The target is a DUF952 domain-containing protein from Alphaproteobacteria: MAHIFKLLRAVEWAAFEASGEFAGSPDDLRDGYIHMSTADQVEGTFVKYFAGEAGVVRVALDPQALGEALRWEPSRGGALFPHLYRALRLDEVVAATPL

The starting binder is an antibody Fv: VH: EVQLVESGGGLVQPGGSLRLSCAASGFTFSDFRMNWVRQAPGKGLEWVGEILNKDLLYTTHYAESVKGRFTISRDDSKNSLYLQMNSLKTEDTAVYYCARLHYNRRFINDPDALKMPWGQGTTVTVSS VL: DIVMTQTPLSLSVTPGQPASISCKSSQSLLGMDDFIKLNWVLQKPGQSPQRLIYEADIRDSGVPDRFSGSGSGTDFTLKISRVEAEDVGVYYCMQSKGLPTFGQGTKLEIK

Backbone model:
């Protein structure tokens, strides 16, 4: 199964590890879901939104384990992106890789 | 059919407290974040704060002008939104609206979920 | 906080003539989903606010096609191709990229 990914800033990852829950980055909270990326999309996301950021953590997730709250929805350009319509739990993290 | 109805406005002295309510109907209230927006007499619209839905842990955010004094809560079983206002100041005098400012694209095929409903407003006057 | 700046703050228009309202944001309103988090809201005299346009250029249901929105990034425009008497009120741009903020409002009057 192909993993999907969330990029977290260092402070966001630290808070997630401490509390066990992640309700979203500022953009996620505004949109009402956690923005995620496929393997093919994650580099584009990093370049667009995280360039020059130190300590970014790439969190790998299993889409099957996320269940019904995970939806695949088009961006304005038409490509489908994974969106999680709930807080992410720490026990759902498959791997966390500092970039 | 989507409706929001505010209540609880009134006259209060500076330093006093007041609690506003908003009754929601015509949509699945628990799926949506809710907002308070106010409008001082003769002035523009000012966002006051929000409360997210249960799936986002009922997270709240506030405008800087009200942080520490105002508390937003909700009761999904009663389809109700609340604003507790403490330490009121004369500059808090306004019409207070509850509003659903955000829609969710997962509801793109539901015209009522795409609307931006506002209540009729309830007036709060803070005066000596 | 994202600051929203509207110009002009007041407009007086002869019926049947066009009107144009500008809104500038202090930051890009482009979301991670590439949708633009910009709304236009009208408050008619004595009424609650009502949304006219969302995602910068999509008209709400029931909004006449003489209203159009355009723009991207930080610069946005609301146009009314032919102003009618029912269009009077105060127009606000509102962003939802960050915590919601409104422009100062543009009062539209009939000359």

The target site includes a charged helical stretch from D27 to D31, nearby H35, K48 and Y49, and strand and loop residues between R71 and A87. Binder residues are always marked heavy or light and numbered sequentially along each chain; unmarked residues belong to the target. None of these antibodies has been made or assayed, so all structures and outcomes are computed. Each variant is built on and compared with the working design, the best so far.

Q: Heavy D55 lies against R86 and shares a backbone hydrogen bond with A87. How does heavy D55L fare?

A: It ranks lower and is dropped. The model cannot place this variant reliably, but leucine may suit the positive R86 less well than aspartate does.

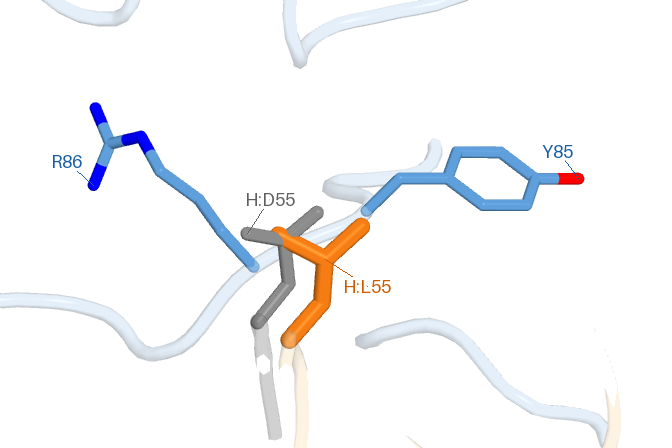
Heavy D55L, with the old side chain gray, the new one orange, and target Y85 and R86 blue. These views use one predicted model apiece and draw its polar contacts as dashes; the text goes by what most predictions agree on, which may be fewer bonds.

Q: Heavy R33 hydrogen-bonds to the backbone of L29 and R30 while pressing against R30, a like charge. What does heavy R33K do?

A: The modelled interaction gets much stronger, and this becomes the working design. Lysine keeps the hydrogen bonds and stays near R30 without pressing on it, while heavy T59 gains contact with L29. A slimmer cation probably eases crowding beside the target's arginine.

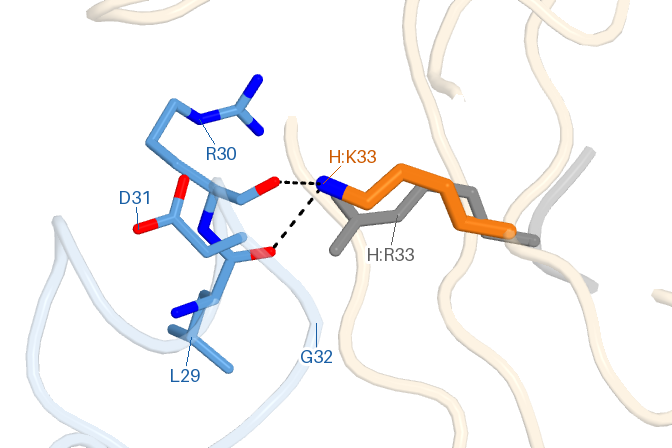
Heavy R33K beside target L29, R30, D31 and G32.

Q: Heavy R106 rests on Y85 and the similarly charged R71. What follows from heavy R106I?

A: It is computed to be unfavorable and is not kept. Isoleucine touches R71, E73 and Y85, while heavy T59 loses L29. Removing the like charge apparently does not repay what is lost.

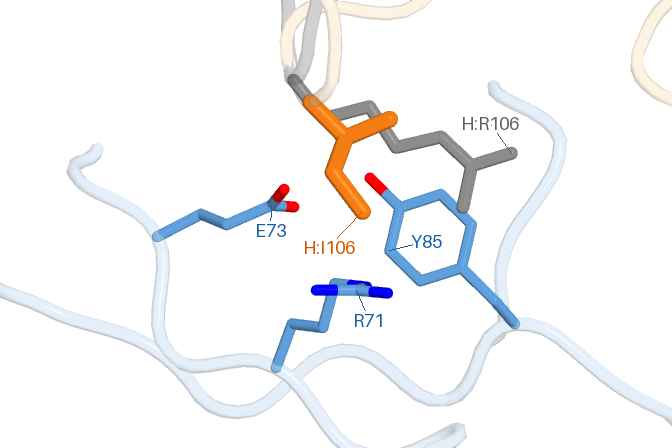
Heavy R106I with target R71, E73 and Y85.

Q: Light M32 sits against D27, H35 and Y49, and light F35 against S75 and R76. How does light M32E/F35R compare?

A: It ranks far worse and is discarded. No dependable structure emerges. Glutamate near D27 and arginine near R76 could each be repelled, but their effects cannot be separated.

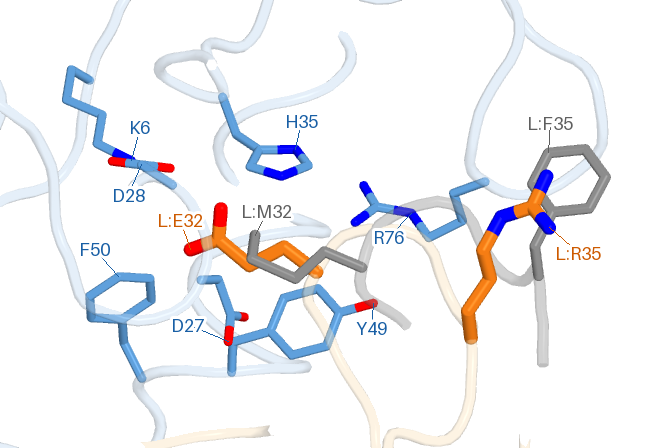
Light M32E/F35R with target residues including D27, H35, Y49 and R76.

Q: What if heavy R106, on R71 and Y85, becomes aromatic through heavy R106W?

A: The variant ranks about the same, so arginine stays. Tryptophan lies against E73 and P74 instead, perhaps trading one patch for another of similar worth.

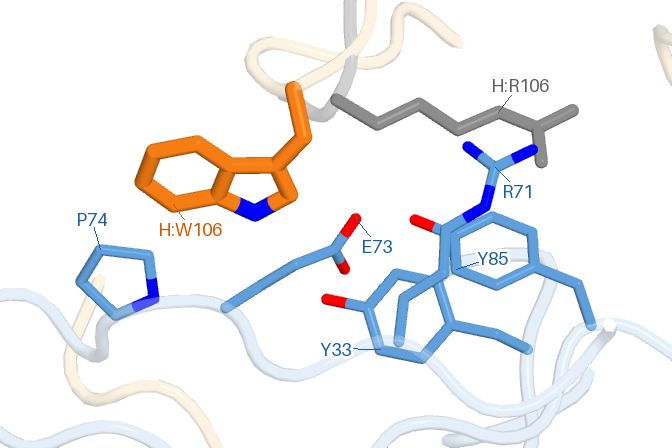
Heavy R106W among target Y33, R71, E73, P74 and Y85.

Q: Heavy E50 forms a salt bridge with R30. What is the effect of heavy E50V?

A: The modelled interaction gets much weaker, and glutamate is retained. The new arrangement is uncertain, but valine cannot pair with a charge and probably leaves R30 uncompensated.

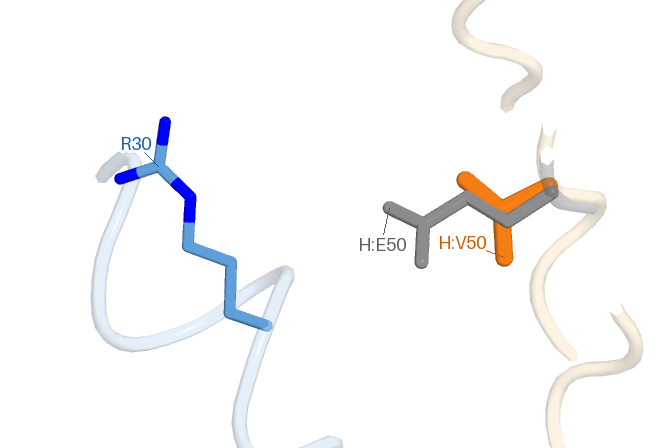
Heavy E50V next to target R30.

Q: Heavy L57 contacts E21, A23 and A87. Where does heavy L57H rank?

A: It ranks far lower and is set aside. With no trustworthy geometry to inspect, one possibility is that a rigid, polar ring fits poorly against the target's alanines.

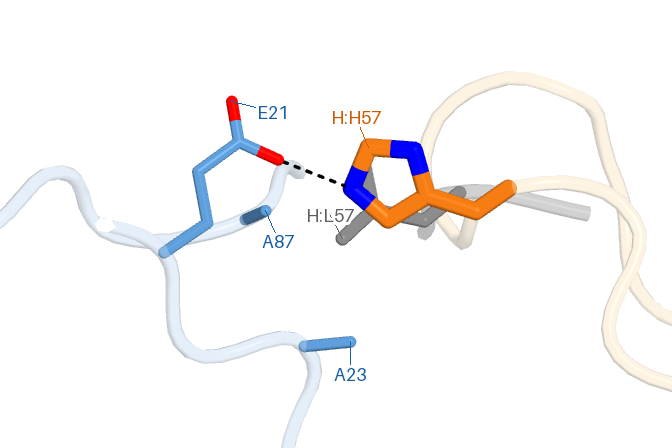
Heavy L57H with target E21, A23 and A87.

Q: Light I36 only grazes R76. What comes of light I36F?

A: It is inferior by the score, so isoleucine remains. Phenylalanine also just brushes R76; elsewhere, light L30 gains contact with Y49 and heavy R106 stops resting on R71. These shifts do not clearly explain the result.

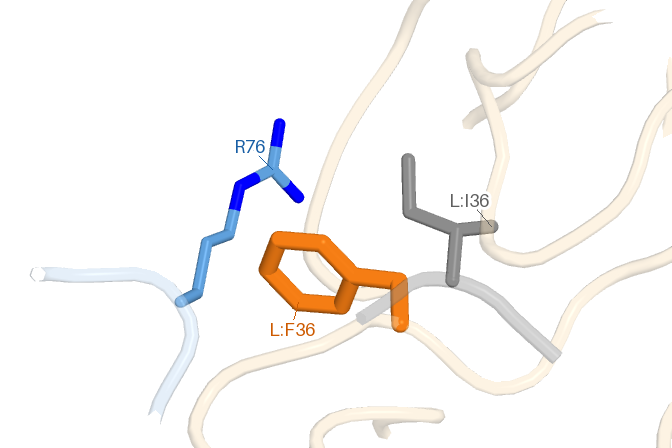
Light I36F near target R76.

Q: Heavy E50Q puts an amide in place of the acid paired with R30. How does it fare?

A: This change is computed to be highly unfavorable and is dropped. The complex cannot be modelled with confidence. Because glutamine is close to glutamate in size, the missing charge is the likely cause.

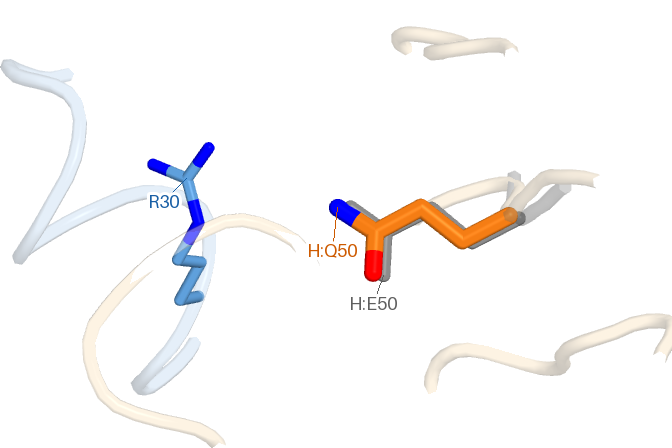
Heavy E50Q beside target R30.

Q: Heavy I108 has no lasting target contact, while light M32 touches D27, H35 and Y49. What happens with heavy I108L/light M32R?

A: The pair ranks higher, and both changes enter the working design. Light R32 keeps methionine's contacts and adds a salt bridge to D27, despite lying near the positive K6. Heavy L108 still makes no steady contact. The bridge is a plausible explanation, though neither change is tried alone.

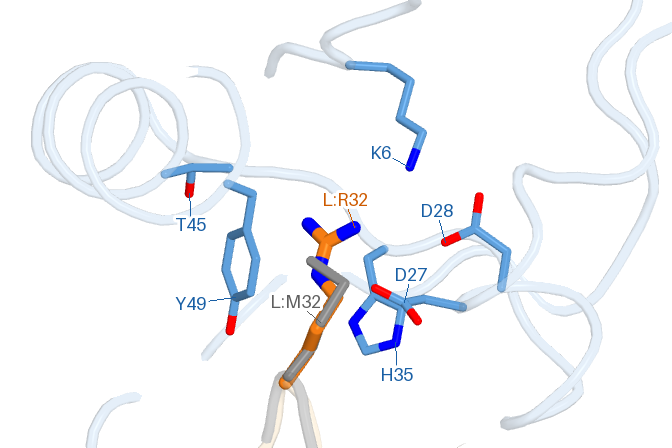
Light M32R among target K6, D27, D28, H35, T45 and Y49.

Q: Heavy D55 meets R86 and the A87 backbone, and light K37 forms a salt bridge with D31. What does heavy D55E/light K37S do?

A: It is far inferior by the score, and neither change is kept. Its contacts cannot be assigned reliably. Serine cannot form the bridge, and the longer acid may disturb the fit at A87; either could contribute.

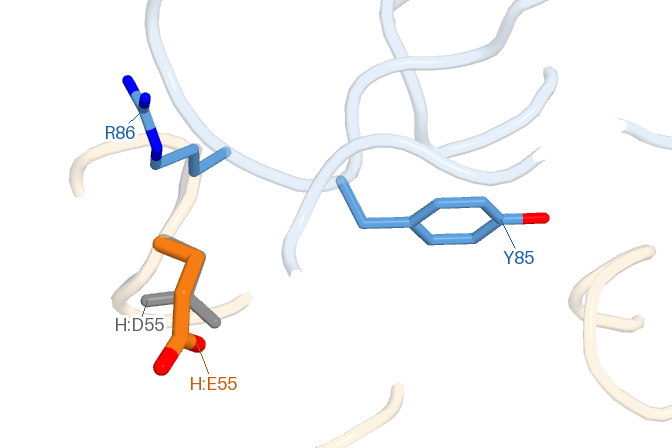
Heavy D55E with target Y85 and R86.

Q: Light R32 pairs with D27 and touches H35 and Y49, while light D33 bonds to R76 backbone to backbone. How does light R32L/D33S compare?

A: It ranks much worse, leaving the working design unchanged. Leucine keeps the packing but loses the bridge, and serine keeps the backbone bond and touches S75. Light G31 and light D34 gain hydrogen bonds to Y49, light D34 stops resting on R76, and heavy K33 presses on R30. Losing the charge pair with D27 may outweigh the gains, although serine could share the blame.

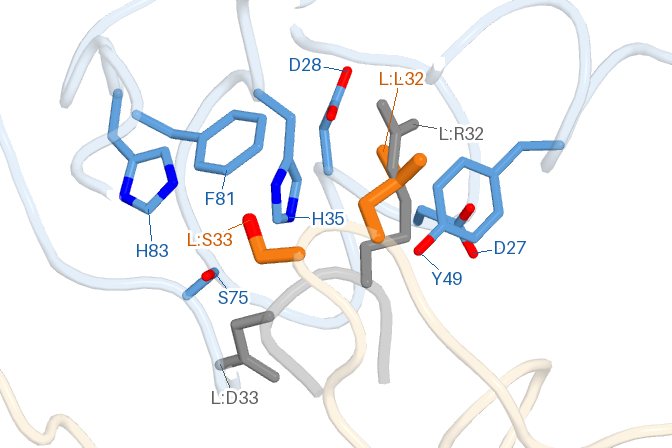
Light R32L/D33S with target residues including D27, H35, Y49 and S75.

Q: Light K37 pairs with D31, and light P100 skims R30. What results from light K37N/P100L?

A: The modelled interaction gets far weaker, so both are discarded. Neither new residue holds a steady target contact. Light G31 gains a backbone bond to Y49 and light D33 meets S75 and F81, but R30 loses its salt bridge with heavy E50, its hydrogen bond with heavy H61 and its closeness to heavy K33. The cost may lie partly in this indirect disruption around R30.

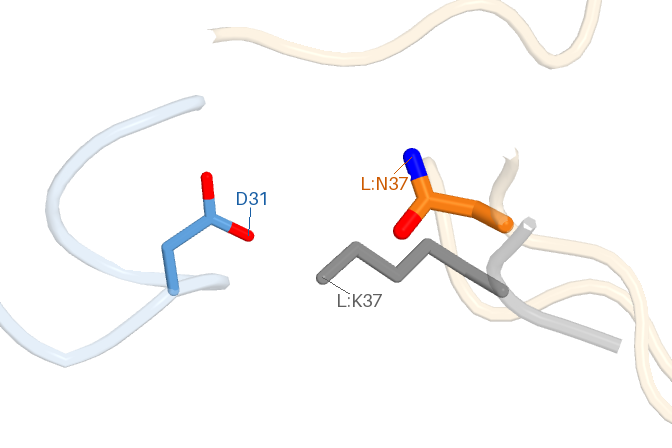
Light K37N near target D31.

Q: Light P100W alone puts a large ring where proline skims R30. Where does it rank?

A: It ranks lower, and proline stays. Tryptophan finds no lasting contact, so the interface explains little. Proline may help by shaping its own loop.

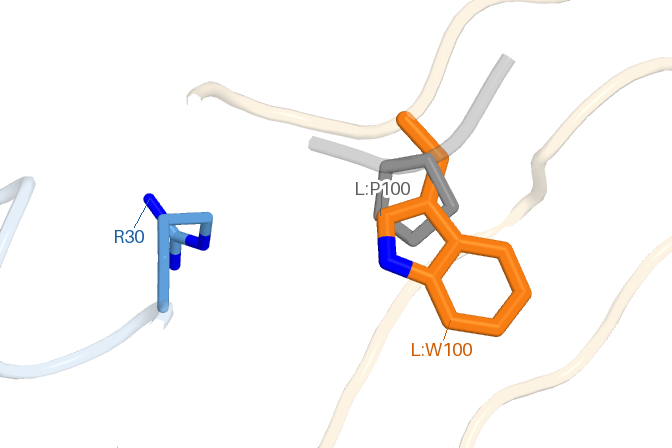
Light P100W with target R30.

Q: Heavy D55N neutralizes the residue that meets R86 and the A87 backbone. What is its effect?

A: The change is computed to be unfavorable and is left out. Asparagine preserves those contacts, but heavy H61 loses its hydrogen bond to R30. Together with the leucine variant, this suggests that negative charge near R86 is useful.

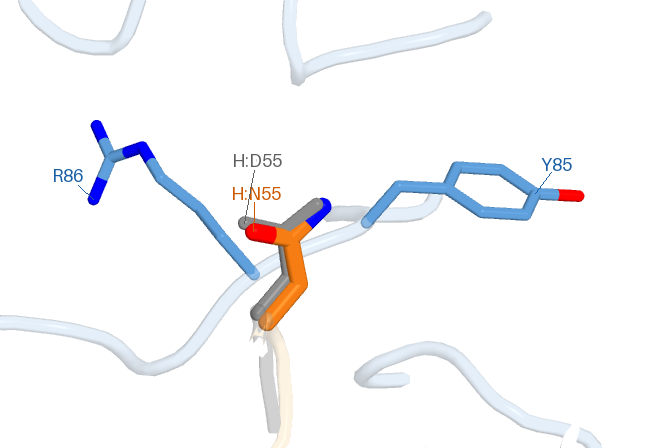
Heavy D55N beside target Y85 and R86.

Q: Heavy L52 rests on L29, and heavy L57 on E21, A23 and A87. How does heavy L52V/L57R fare?

A: It is about level by the score and is not adopted. Arginine keeps leucine's contacts and adds a salt bridge to E21, while valine scarcely reaches L29, which heavy L56 now touches. Heavy D55 loses contact with R86, and light K37 its bridge to D31. Gains and losses may cancel.

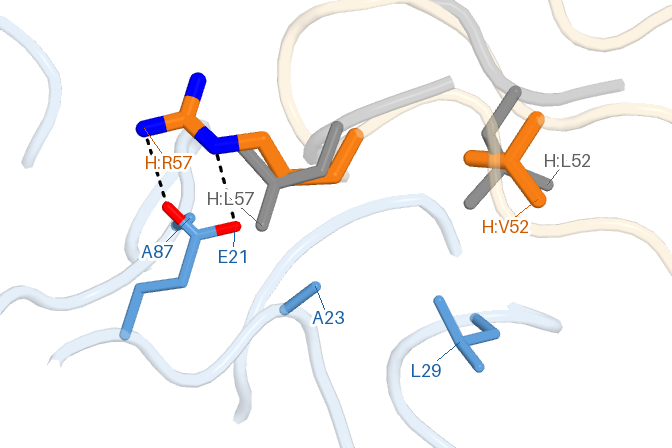
Heavy L52V/L57R with target E21, A23, L29 and A87.

Q: Heavy K33 bonds to the backbone of L29 and R30, and light R32 pairs with D27 beside H35 and Y49. What follows from heavy K33L/light R32W?

A: The variant ranks far lower and is dropped. Leucine hardly reaches L29 or R30, and heavy H61 loses its bond to R30. Tryptophan hydrogen-bonds to D27 and lies against it, H35, Y49 and F50, while light G31 gains a backbone bond to Y49. These additions probably cannot replace lysine's hydrogen bonds and arginine's salt bridge.

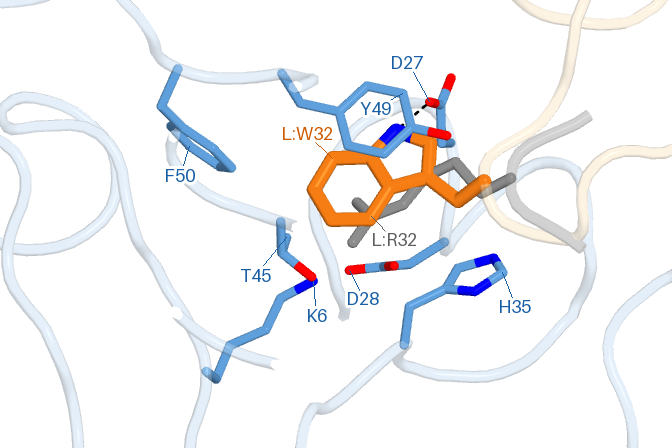
Light R32W with target residues including D27, H35, Y49 and F50.

Q: Heavy E50D shortens the acid paired with R30. How does it compare?

A: It is superior by the score and becomes the working design. The salt bridge persists, while light D34 no longer rests against R76. The contacts do not explain the gain, though a shorter acid may hold R30 in a more comfortable position.

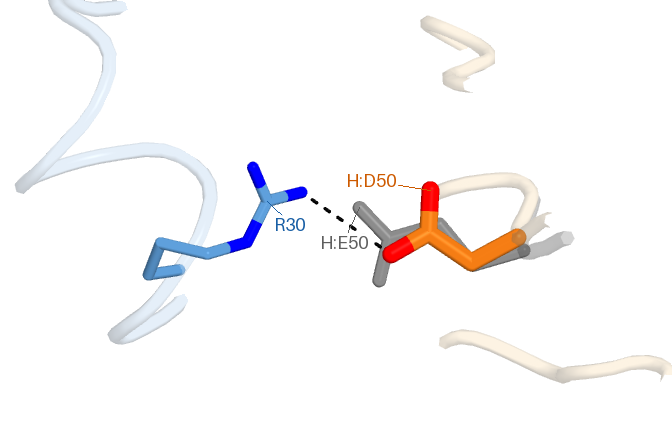
Heavy E50D next to target R30.

The best design overall carries heavy R33K/E50D/I108L and light M32R, ranks far better than the start, and has a confidently predicted interface: VH: EVQLVESGGGLVQPGGSLRLSCAASGFTFSDFKMNWVRQAPGKGLEWVGDILNKDLLYTTHYAESVKGRFTISRDDSKNSLYLQMNSLKTEDTAVYYCARLHYNRRFLNDPDALKMPWGQGTTVTVSS VL: DIVMTQTPLSLSVTPGQPASISCKSSQSLLGRDDFIKLNWVLQKPGQSPQRLIYEADIRDSGVPDRFSGSGSGTDFTLKISRVEAEDVGVYYCMQSKGLPTFGQGTKLEIK

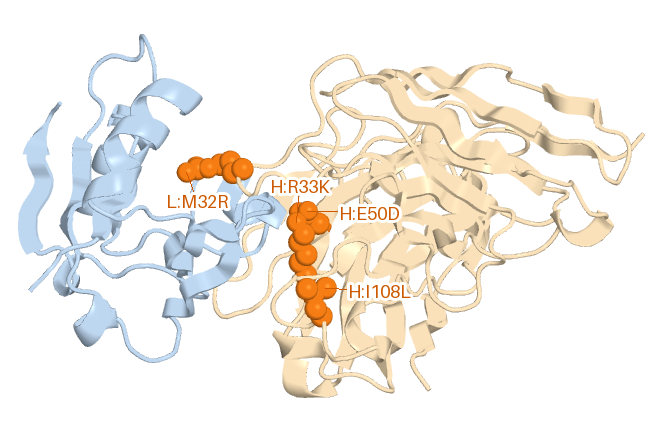
The whole final complex, with the target pale blue, the binder pale orange and the side chains that differ from the start as orange spheres.

The predictions favor a binder organized around the target's R30. Heavy position 50 needs an acid to pair with it, preferably aspartate, and heavy position 33 does best with lysine bonding to the backbone of L29 and R30. Heavy H61, heavy H102 and light L99 also engage R30 in the final model.

At light position 32, the favored side chain is arginine lying along D27, H35 and Y49, although it arrives with a second change and its salt bridge is not evident in the final model. Around that core, the predictions favor aspartate at heavy position 55 beside R86, leucine or possibly arginine at heavy position 57 against A23 and A87, arginine or tryptophan at heavy position 106, and proline at light position 100.

They argue against neutralizing the acids at heavy positions 50 and 55, and against histidine at heavy position 57, isoleucine at heavy position 106 or phenylalanine at light position 36. Extra contacts elsewhere are not expected to make up for weakening the polar network around R30.